The target is HigB-2, the toxin of a bacterial toxin-antitoxin pair. The site is a helical face near its C-terminus, together with neighbouring strands and loops, and the binder is a nanobody of 114 residues.

Toxin sequence: MKSVFVESTIFEKYRDEYLSDEEYRLFQAELMLNPKLGDVIQGTGGLRKIRVASKGKGKRGGSRIIYYFLDEKRRFYLLTIYGKNEMSDLNANQRKQLMAFMEAWRNEQS

Starting nanobody: QVQLVETGGGLVQPGGSLRLSCTASGFTSSDSAMTWYRQAPGKQRELVAVIATLFGLTNYTDSVRGRFTISRDNTKNMVYLQMNSLKPEDTAVYYCNVVGNDSWGQGTQVTVSS

The two are predicted to dock like this:
């Protein structure tokens, strides 16, 4: 079964600000080889955070992508992209908001 | 504790538009996500749209994407659902809610019929 990438409206809007097309293609290839590469964000129902190199900054200085991998369908849901230090640790309410956002996409798969 | 009042429903022809409003009281956090659900007769309640302040997120179920727009006025604790290009399949009672709240308002009836 082929892997599918689903972008949120926010990810689609801001991706080019953080990643070139080549950097995005390489990121997608890396995730297809190792879907669970990103670190699990506790309390979100399985969302993961992964560091990606972007626009000459390397992985430590680059961007962060929050994503979900639905193993049954081999689908990646790309929720958002942001720069280093643009976001503090998520609190419980913020994690609930991400879970609610993901519910719409998961219900699409039924 | 949370009180939810949905208004703006009505009878409309296919292709028409309606704007639903929701007043939520009994909570004070502008960081909460707000939702619209709908329930057609004999069916389970389904998520329609969600709006959150985190990352400016909105999302929609596929059947309404591109036709419905969720928006929020935090100064009034109000959330709105602009429904355009309405179809008979959109006929349902529409409910708003706050993420994490397990009680419901009475909802507002939307009927799309020629």
């Amino acid at each position: 079964m082929k892997s599918v990438f689903v972008e949120s409206t926010i990810f689609e809007k801001y991706r080019d600000e953080y990643l070139s097309d080549e950097e995005y293609r390489l990121f997608q290839a890396e995730l297809m080889l190792n879907p669970k590469l990103g670190d699990v964000i506790q309390g979100t129902g399985g969302l993961r955070k992964i560091r990606v190199a972007s626009k000459g900054k390397g992985k430590r200085g680059g961007s962060r992508i929050i994503y979900y991998f639905l193993d049954e369908k081999r689908r990646f849901y790309l929720l958002t992209i942001y720069g280093k230090n643009e976001m503090s640790d998520l609190n419980a309410n913020q994690r609930k908001q991400l879970m609610a956002f993901m519910e719409a996409w998961r219900n699409e798969q039924s | 504790q949370v009180q939810l009042v949905e208004t703006g429903g009505g009878l409309v022809q296919p292709g028409g538009s309606l704007r639903l409003s929701c007043t939520a009281s009994g909570f004070t956090s502008s960081d909460s996500a707000m939702t619209w659900y709908r329930q057609a007769p004999g069916k389970q309640r389904e998520l329609v749209a969600v709006i959150a302040t985190l990352f400016g997120l909105t999302n929609y179920t596929d059947s309404v994407r591109g036709r419905f727009t969720i928006s929020r006025d935090n100064t009034k604790n109000m959330v709105y659902l602009q429904m355009n290009s309405l179809k008979p399949e959109d006929t349902a009672v529409y409910y708003c809610n706050v993420v994490g709240n397990d009680s419901w308002g009475q909802g507002t009836q939307v009927t799309v019929s020629s």

Every structure and binding outcome here is a computational prediction, and none comes from an assay. Residues are numbered sequentially along each chain, not by an antibody scheme. All mutations are in the nanobody, and each design is compared with the reference, the best design so far.

At the start, CDR2 supplies most contacts. Its Leu54 lies against the toxin's Gln94, Gln97 and Leu98, and its Phe55 against the toxin's Ile66, Thr80, Met87 and Leu98. Nanobody Val50, Leu57 and Asn59 gather around toxin Phe101.

The first design combines Thr53Asn and Leu54Glu, and predicted affinity is about unchanged. Glu54 hydrogen-bonds to toxin Gln94 but gives up toxin Leu98, while position 53 loses its backbone hydrogen bond to toxin Gln97. Gains and losses may cancel, and the starting design remains the reference.

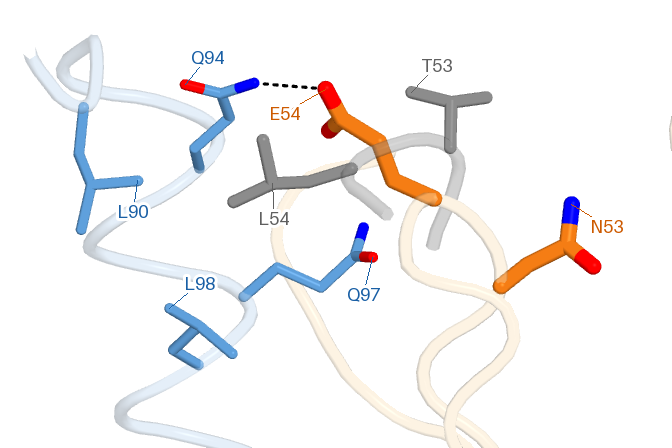
Leu54Glu and Thr53Asn beside toxin Gln94, Gln97 and Leu98, with old side chains gray, new ones orange and toxin residues blue. Dashes in these pictures mark polar contacts in a single prediction; only those that persist from model to model count as bonds in the text.

Val50Met with Asn59Arg is predicted to bind more weakly. Both original CDR2 residues touch toxin Phe101, and Asn59 also meets toxin Trp105. Longer side chains may crowd these rings, though no reliable pose emerges to show it.

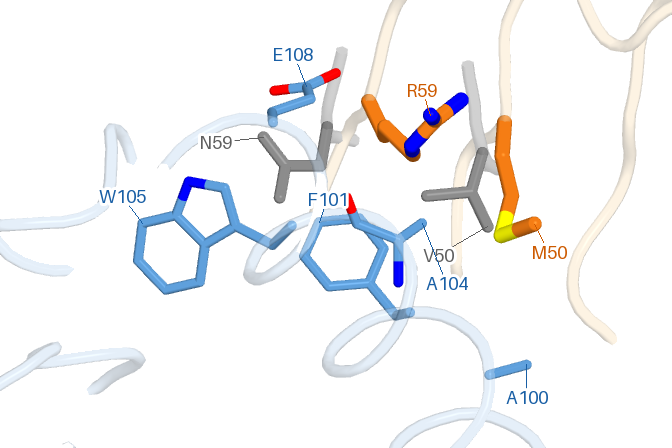
Val50Met and Asn59Arg near toxin Phe101 and Trp105.

Leu54Val with Val99Tyr is predicted to bind more tightly and becomes the reference. The smaller Val54 keeps toxin Gln94 and Leu98, and its backbone still bonds to toxin Gln97. In CDR3, Val99 touched only toxin Ala100, whereas Tyr99 also reaches the toxin's Glu103 and Ala104 and hydrogen-bonds to its Asn107. Either mutation could account for the gain.

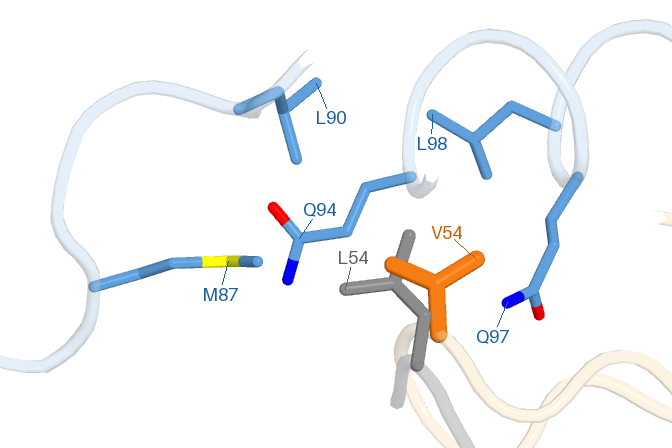
Leu54Val beside toxin Gln94, Gln97 and Leu98.

With Ala33Glu and Thr58Gly, predicted affinity is far lower, and the complex cannot be placed with confidence. Ala33, in CDR1, lies just off toxin Ala100 and Phe101, a nonpolar surface likely to disfavor a charge. Replacing the marginally contacting Thr58 with glycine may also loosen CDR2.

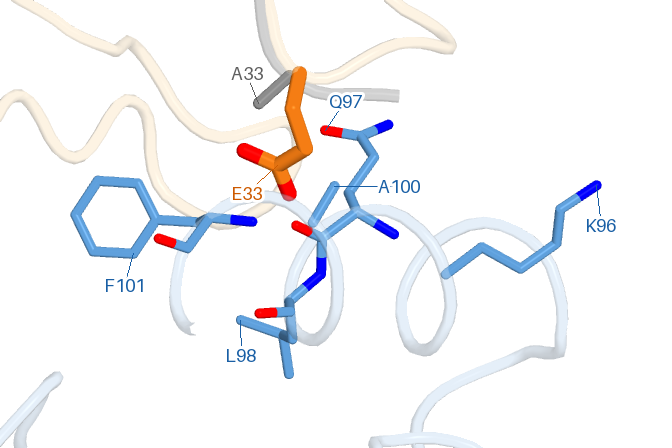
Ala33Glu, overlaid on the reference pose, near toxin Ala100 and Phe101.

Asp31Gly with Tyr99Asp also gives much weaker predicted binding and an uncertain pose. Asp31, in CDR1, only grazes toxin Gln97. Asp99, however, would replace a well-packed ring with a negative charge near toxin Glu103, so repulsion is plausible.

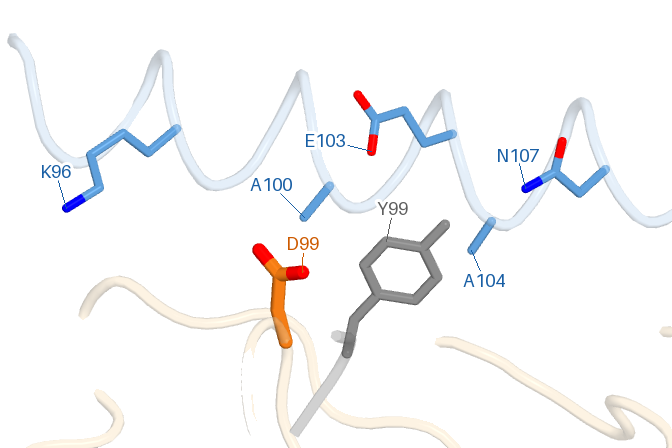
Tyr99Asp, overlaid on the reference pose, near toxin Ala100, Glu103 and Asn107.

Phe55Leu and Thr58Pro together lower predicted affinity. In the reference, Phe55 fills a largely hydrophobic pocket formed by the toxin's Ile66, Thr80, Tyr82, Met87, Leu90 and Leu98. Leucine reaches only Thr80 and Leu98 there, suggesting it is too small. Pro58 stays peripheral but could constrain the backbone.

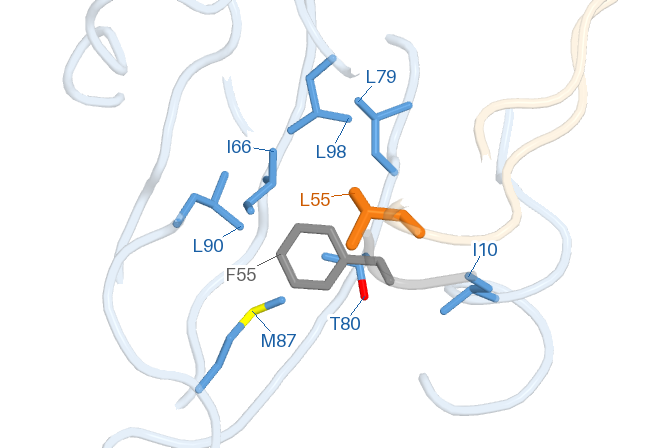
Phe55Leu among toxin Ile66, Thr80, Met87, Leu90 and Leu98.

The design carrying Phe55Gln and Tyr99Arg is predicted to bind far more weakly, with no dependable pose. Both aromatic rings are removed, and a polar amide probably suits the hydrophobic pocket poorly, although the arginine may contribute too.

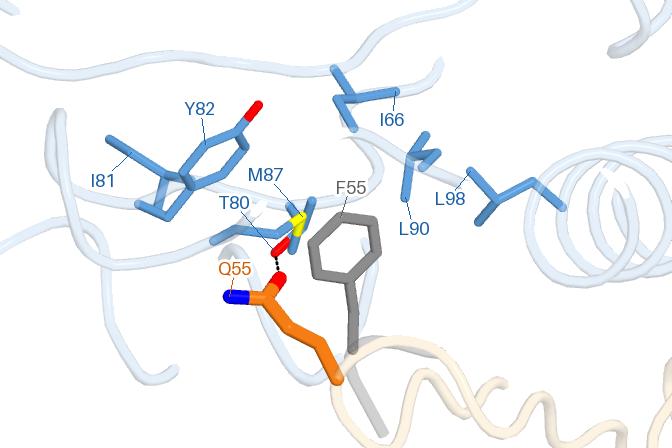
Phe55Gln among toxin Ile66, Tyr82, Met87 and Leu98.

For Asp31Asn with Val54Glu, predicted affinity is higher, making this the new reference. Asn31 now packs and hydrogen-bonds with toxin Asn93, while Glu54 trades toxin Leu98 for a hydrogen bond to toxin Gln94. The pose also shifts: nanobody Leu47 and Val50 meet toxin Trp105, and Phe55 leaves toxin Ile66, Thr80 and Met87. With so much rearranged, neither mutation alone earns the credit.

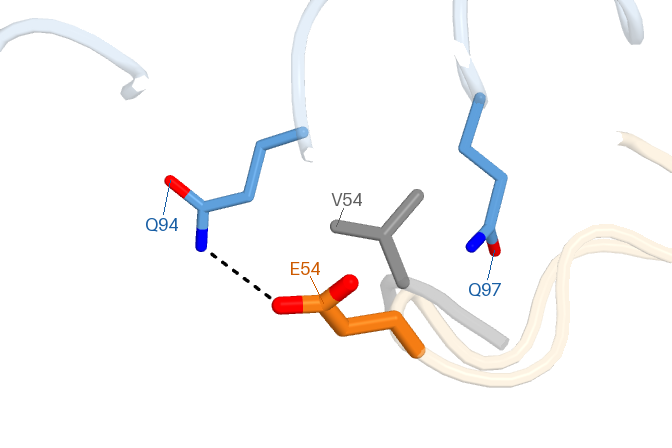
Val54Glu beside toxin Gln94 and Gln97, with the previous nanobody overlaid on the new pose.

Next come Phe55Ile and Leu57His, which sharply reduce predicted affinity and leave the binding mode unresolved. In the shifted reference, Phe55 lies against the toxin's Ile10, Leu90 and Leu98, among others, and Leu57 against its Ser8, Tyr77 and Phe101. A smaller side chain and a more polar one probably weaken this packing.

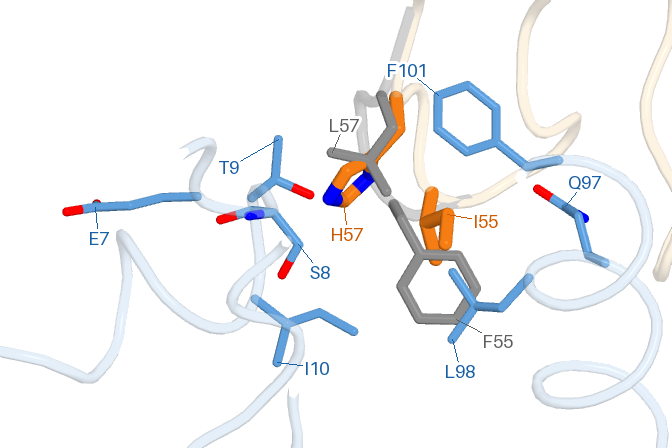
Phe55Ile and Leu57His, overlaid on the reference pose, near toxin Ile10, Leu98 and Phe101.

A design combining Glu54Val, Gly56Ser and Tyr99Val is predicted to bind much more tightly and takes over as the reference. The pose moves again. Val54 regains toxin Leu98, and Phe55 returns to the pocket at toxin Ile66, Thr80 and Tyr82. Ser56, in CDR2, only brushes toxin Ile10, and Val99 retains just toxin Ala100. The reseated CDR2 may explain the gain, and the tyrosine's wider contacts appear dispensable.

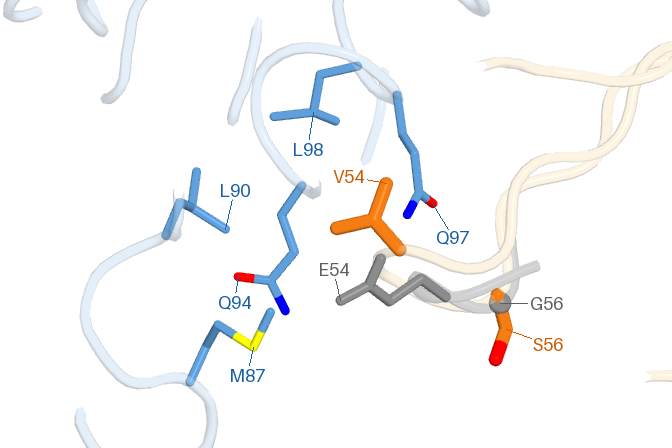
Glu54Val and Gly56Ser near toxin Gln94, Gln97 and Leu98, with the previous nanobody overlaid on the new pose.

Predicted affinity falls with Asn31Arg and Asn59Ser. Arg31 still touches toxin Asn93 but loses the backbone hydrogen bond to it and the contact with toxin Lys96, whose charge could repel it. Ser59 gains a hydrogen bond to toxin Trp105 but lacks those Asn59 makes to the side chain and backbone of toxin Thr9.

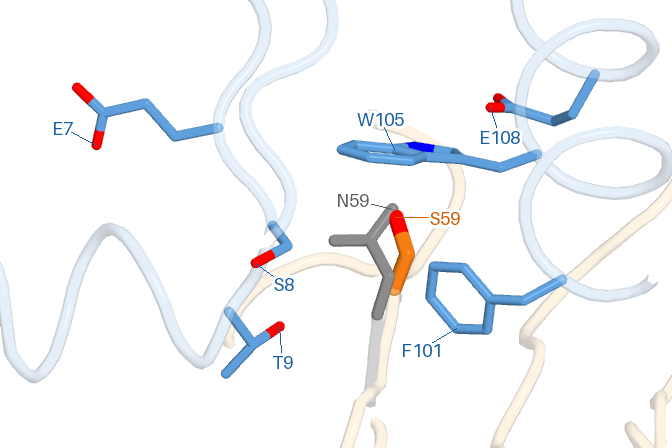
Asn59Ser near toxin Thr9, Phe101 and Trp105.

Asn31Ser, Val50Phe and Ala52Tyr together are predicted to bind far more weakly, and no convincing complex forms. Val50 and Ala52, both in CDR2, already touch toxin Phe101, so there may be no room for added rings. Ser31 might also lose the hold on toxin Asn93.

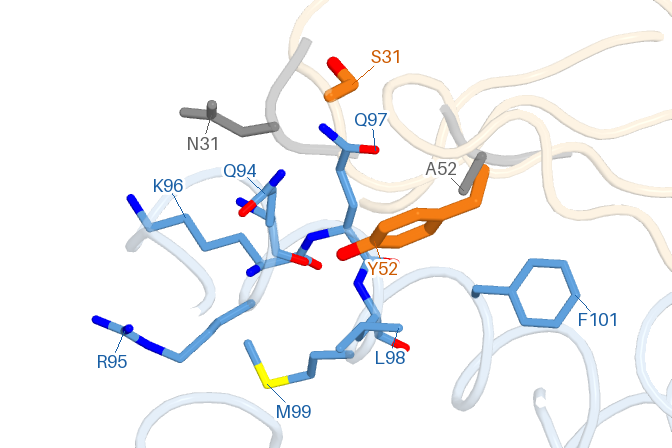
Asn31Ser and Ala52Tyr, overlaid on the reference pose, near toxin Lys96, Gln97 and Phe101.

Thr28Asp, Ala33Val and Thr53Asn leave predicted affinity essentially level, so the reference stays. Position 28, in CDR1, has no lasting contact either way, and Asn53 preserves the backbone bond to toxin Gln97. Val33 adds packing on that glutamine, but nanobody Ala52 loses toxin Phe101, perhaps an even exchange.

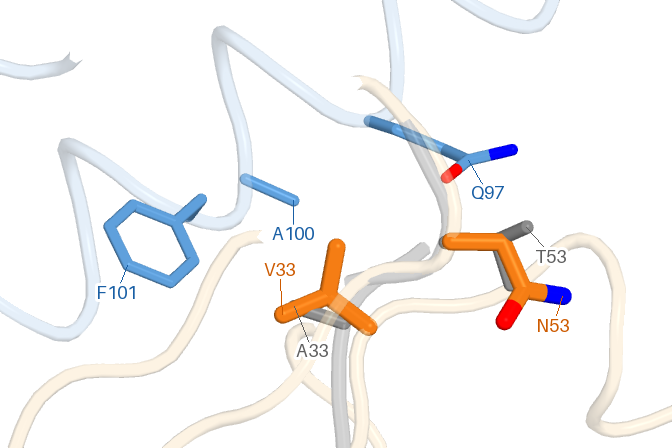
Ala33Val and Thr53Asn beside toxin Gln97, Ala100 and Phe101.

With Thr53Gly and Val54Leu, predicted binding is much weaker and the pose is in doubt. Both reference residues bond to toxin Gln97 through their backbones. Since the starting design accommodates Leu54, a flexible glycine unsettling this turn is the likelier cause, though it is not tested alone.

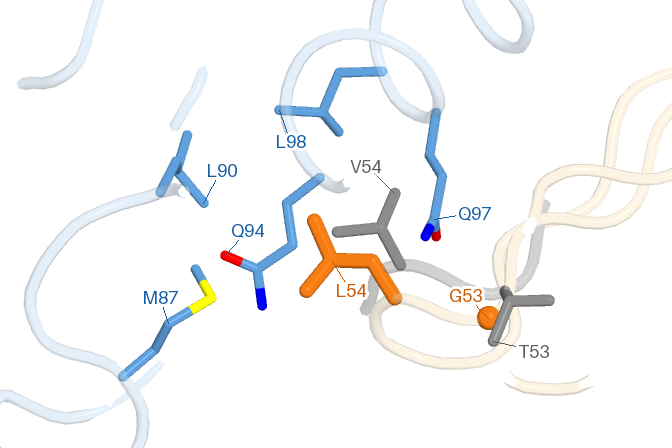
Thr53Gly and Val54Leu near toxin Gln94, Gln97 and Leu98.

Asn31Ile paired with Val99Tyr is predicted to bind more weakly. Ile31 no longer holds toxin Asn93 or Lys96. Tyr99 adds toxin Glu103 but not its earlier hydrogen bond to toxin Asn107. Because this tyrosine featured in an earlier gain, losing Asn31 seems the more probable cost.

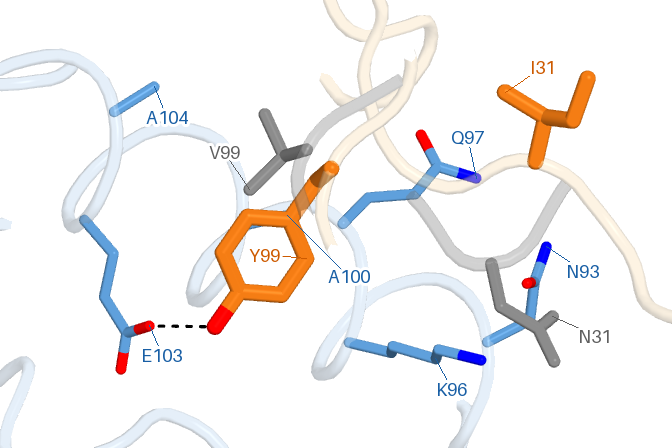
Asn31Ile and Val99Tyr near toxin Asn93, Lys96, Ala100 and Glu103.

Asn31Phe and Val50Thr yield lower predicted affinity. Phe31 only skims toxin Asn93 and Gln97, and the more polar Thr50 keeps toxin Phe101 but loses toxin Ala104. A hydrophobic ring seems a poor match for the polar patch facing CDR1.

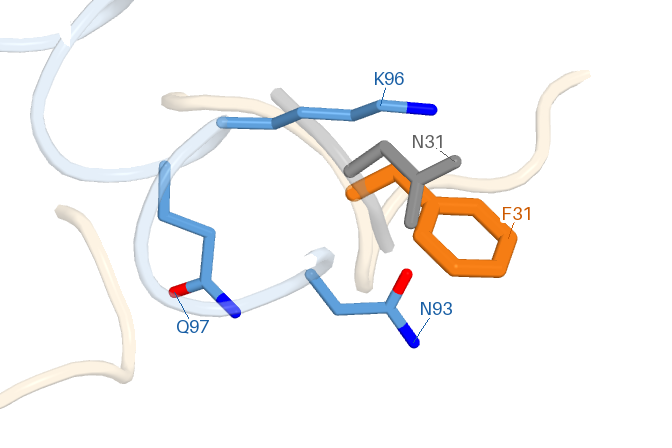
Asn31Phe near toxin Asn93, Lys96 and Gln97.

Asn31Leu with Asn59Arg is predicted to bind much more weakly. Leu31 makes only faint contact with toxin Asn93. Arg59 still packs on toxin Phe101 and Trp105, but swaps its bonds to toxin Thr9 for one to the backbone of toxin Glu7. In the framework, Tyr60 loses toxin Thr9 and Thr61 loses toxin Glu108, suggesting that the long arginine disturbs its neighbours.

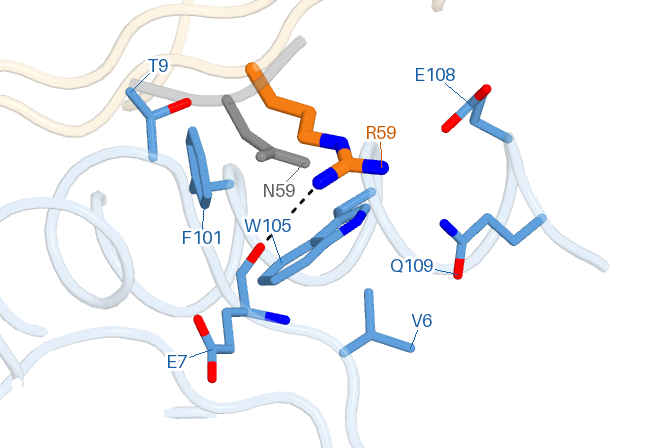
Asn59Arg near toxin Glu7, Thr9, Phe101 and Trp105.

For Val54Tyr and Thr58Leu, predicted affinity is far lower, without a trustworthy pose. Tyrosine may be too bulky for valine's place against toxin Gln94, Gln97 and Leu98. Thr58 makes only glancing contacts, which say little about the leucine's part.

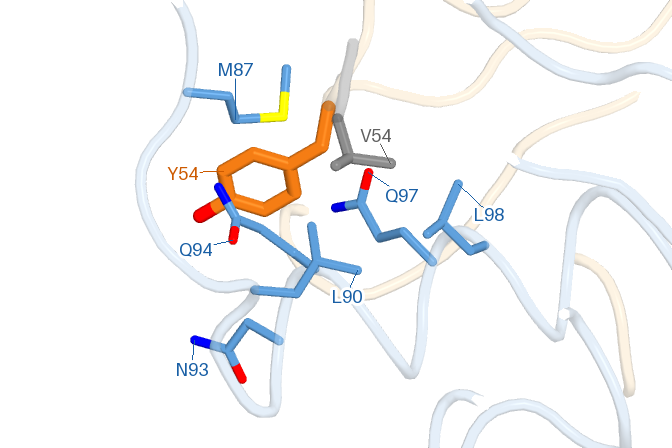
Val54Tyr near toxin Gln94, Gln97 and Leu98.

Thr35Arg with Leu57Glu weakens predicted binding greatly, and the nanobody finds no well-defined position. Thr35, in CDR1, sits just off toxin Ala104, and Leu57 packs on toxin Leu79 and Phe101. Both mutations would bring charges to nonpolar surfaces, where shedding water is likely to be costly.

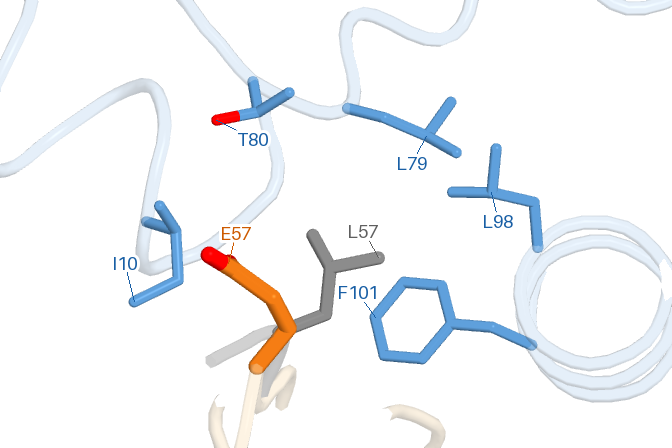
Leu57Glu, overlaid on the reference pose, near toxin Ile10, Leu79 and Phe101.

The best design overall is the reference produced by Glu54Val, Gly56Ser and Tyr99Val. Its net changes from the start are Asp31Asn, Leu54Val and Gly56Ser. It is predicted to bind much more tightly than the starting nanobody, with a confidently modelled interface.

Final nanobody: QVQLVETGGGLVQPGGSLRLSCTASGFTSSNSAMTWYRQAPGKQRELVAVIATVFSLTNYTDSVRGRFTISRDNTKNMVYLQMNSLKPEDTAVYYCNVVGNDSWGQGTQVTVSS

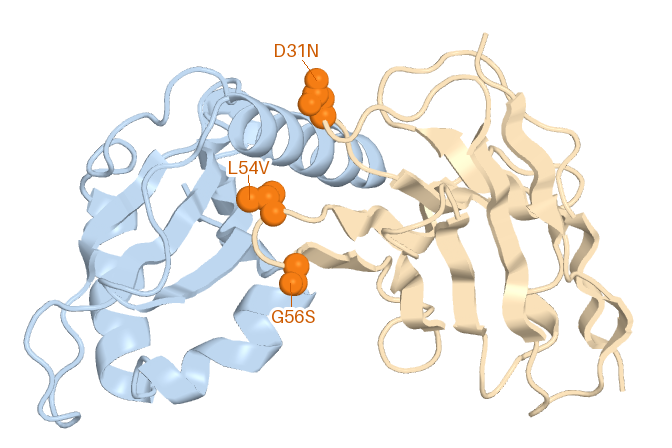
The final complex, with the toxin pale blue, the nanobody pale orange and side chains that differ from the start as orange spheres.

Against this toxin, the predictions favor a hydrophobic CDR2 core: Phe55 in the pocket lined by toxin Ile66, Tyr82, Met87, Leu90 and Leu98, a compact Val54 beside it, and Leu57 on toxin Leu79 and Phe101. The backbone at nanobody positions 53 and 54 should keep its hydrogen bonds to toxin Gln97. Small nonpolar side chains at nanobody positions 33, 50, 52 and 99 suit the helix face around toxin Ala100 and Phe101, although tyrosine can fit at 99.

At the rim, the predictions favor neutral amides, with Asn31 facing toxin Asn93 and Lys96, and Asn59 bonding to toxin Thr9. The framework adds a hydrogen bond from Thr61 to toxin Glu108 and a salt bridge from Arg65 to toxin Glu12. Because mutations always come in combination, the cautions are inferences: avoid shrinking Phe55, crowding toxin Phe101, placing charges against the nonpolar surface, or replacing either rim asparagine.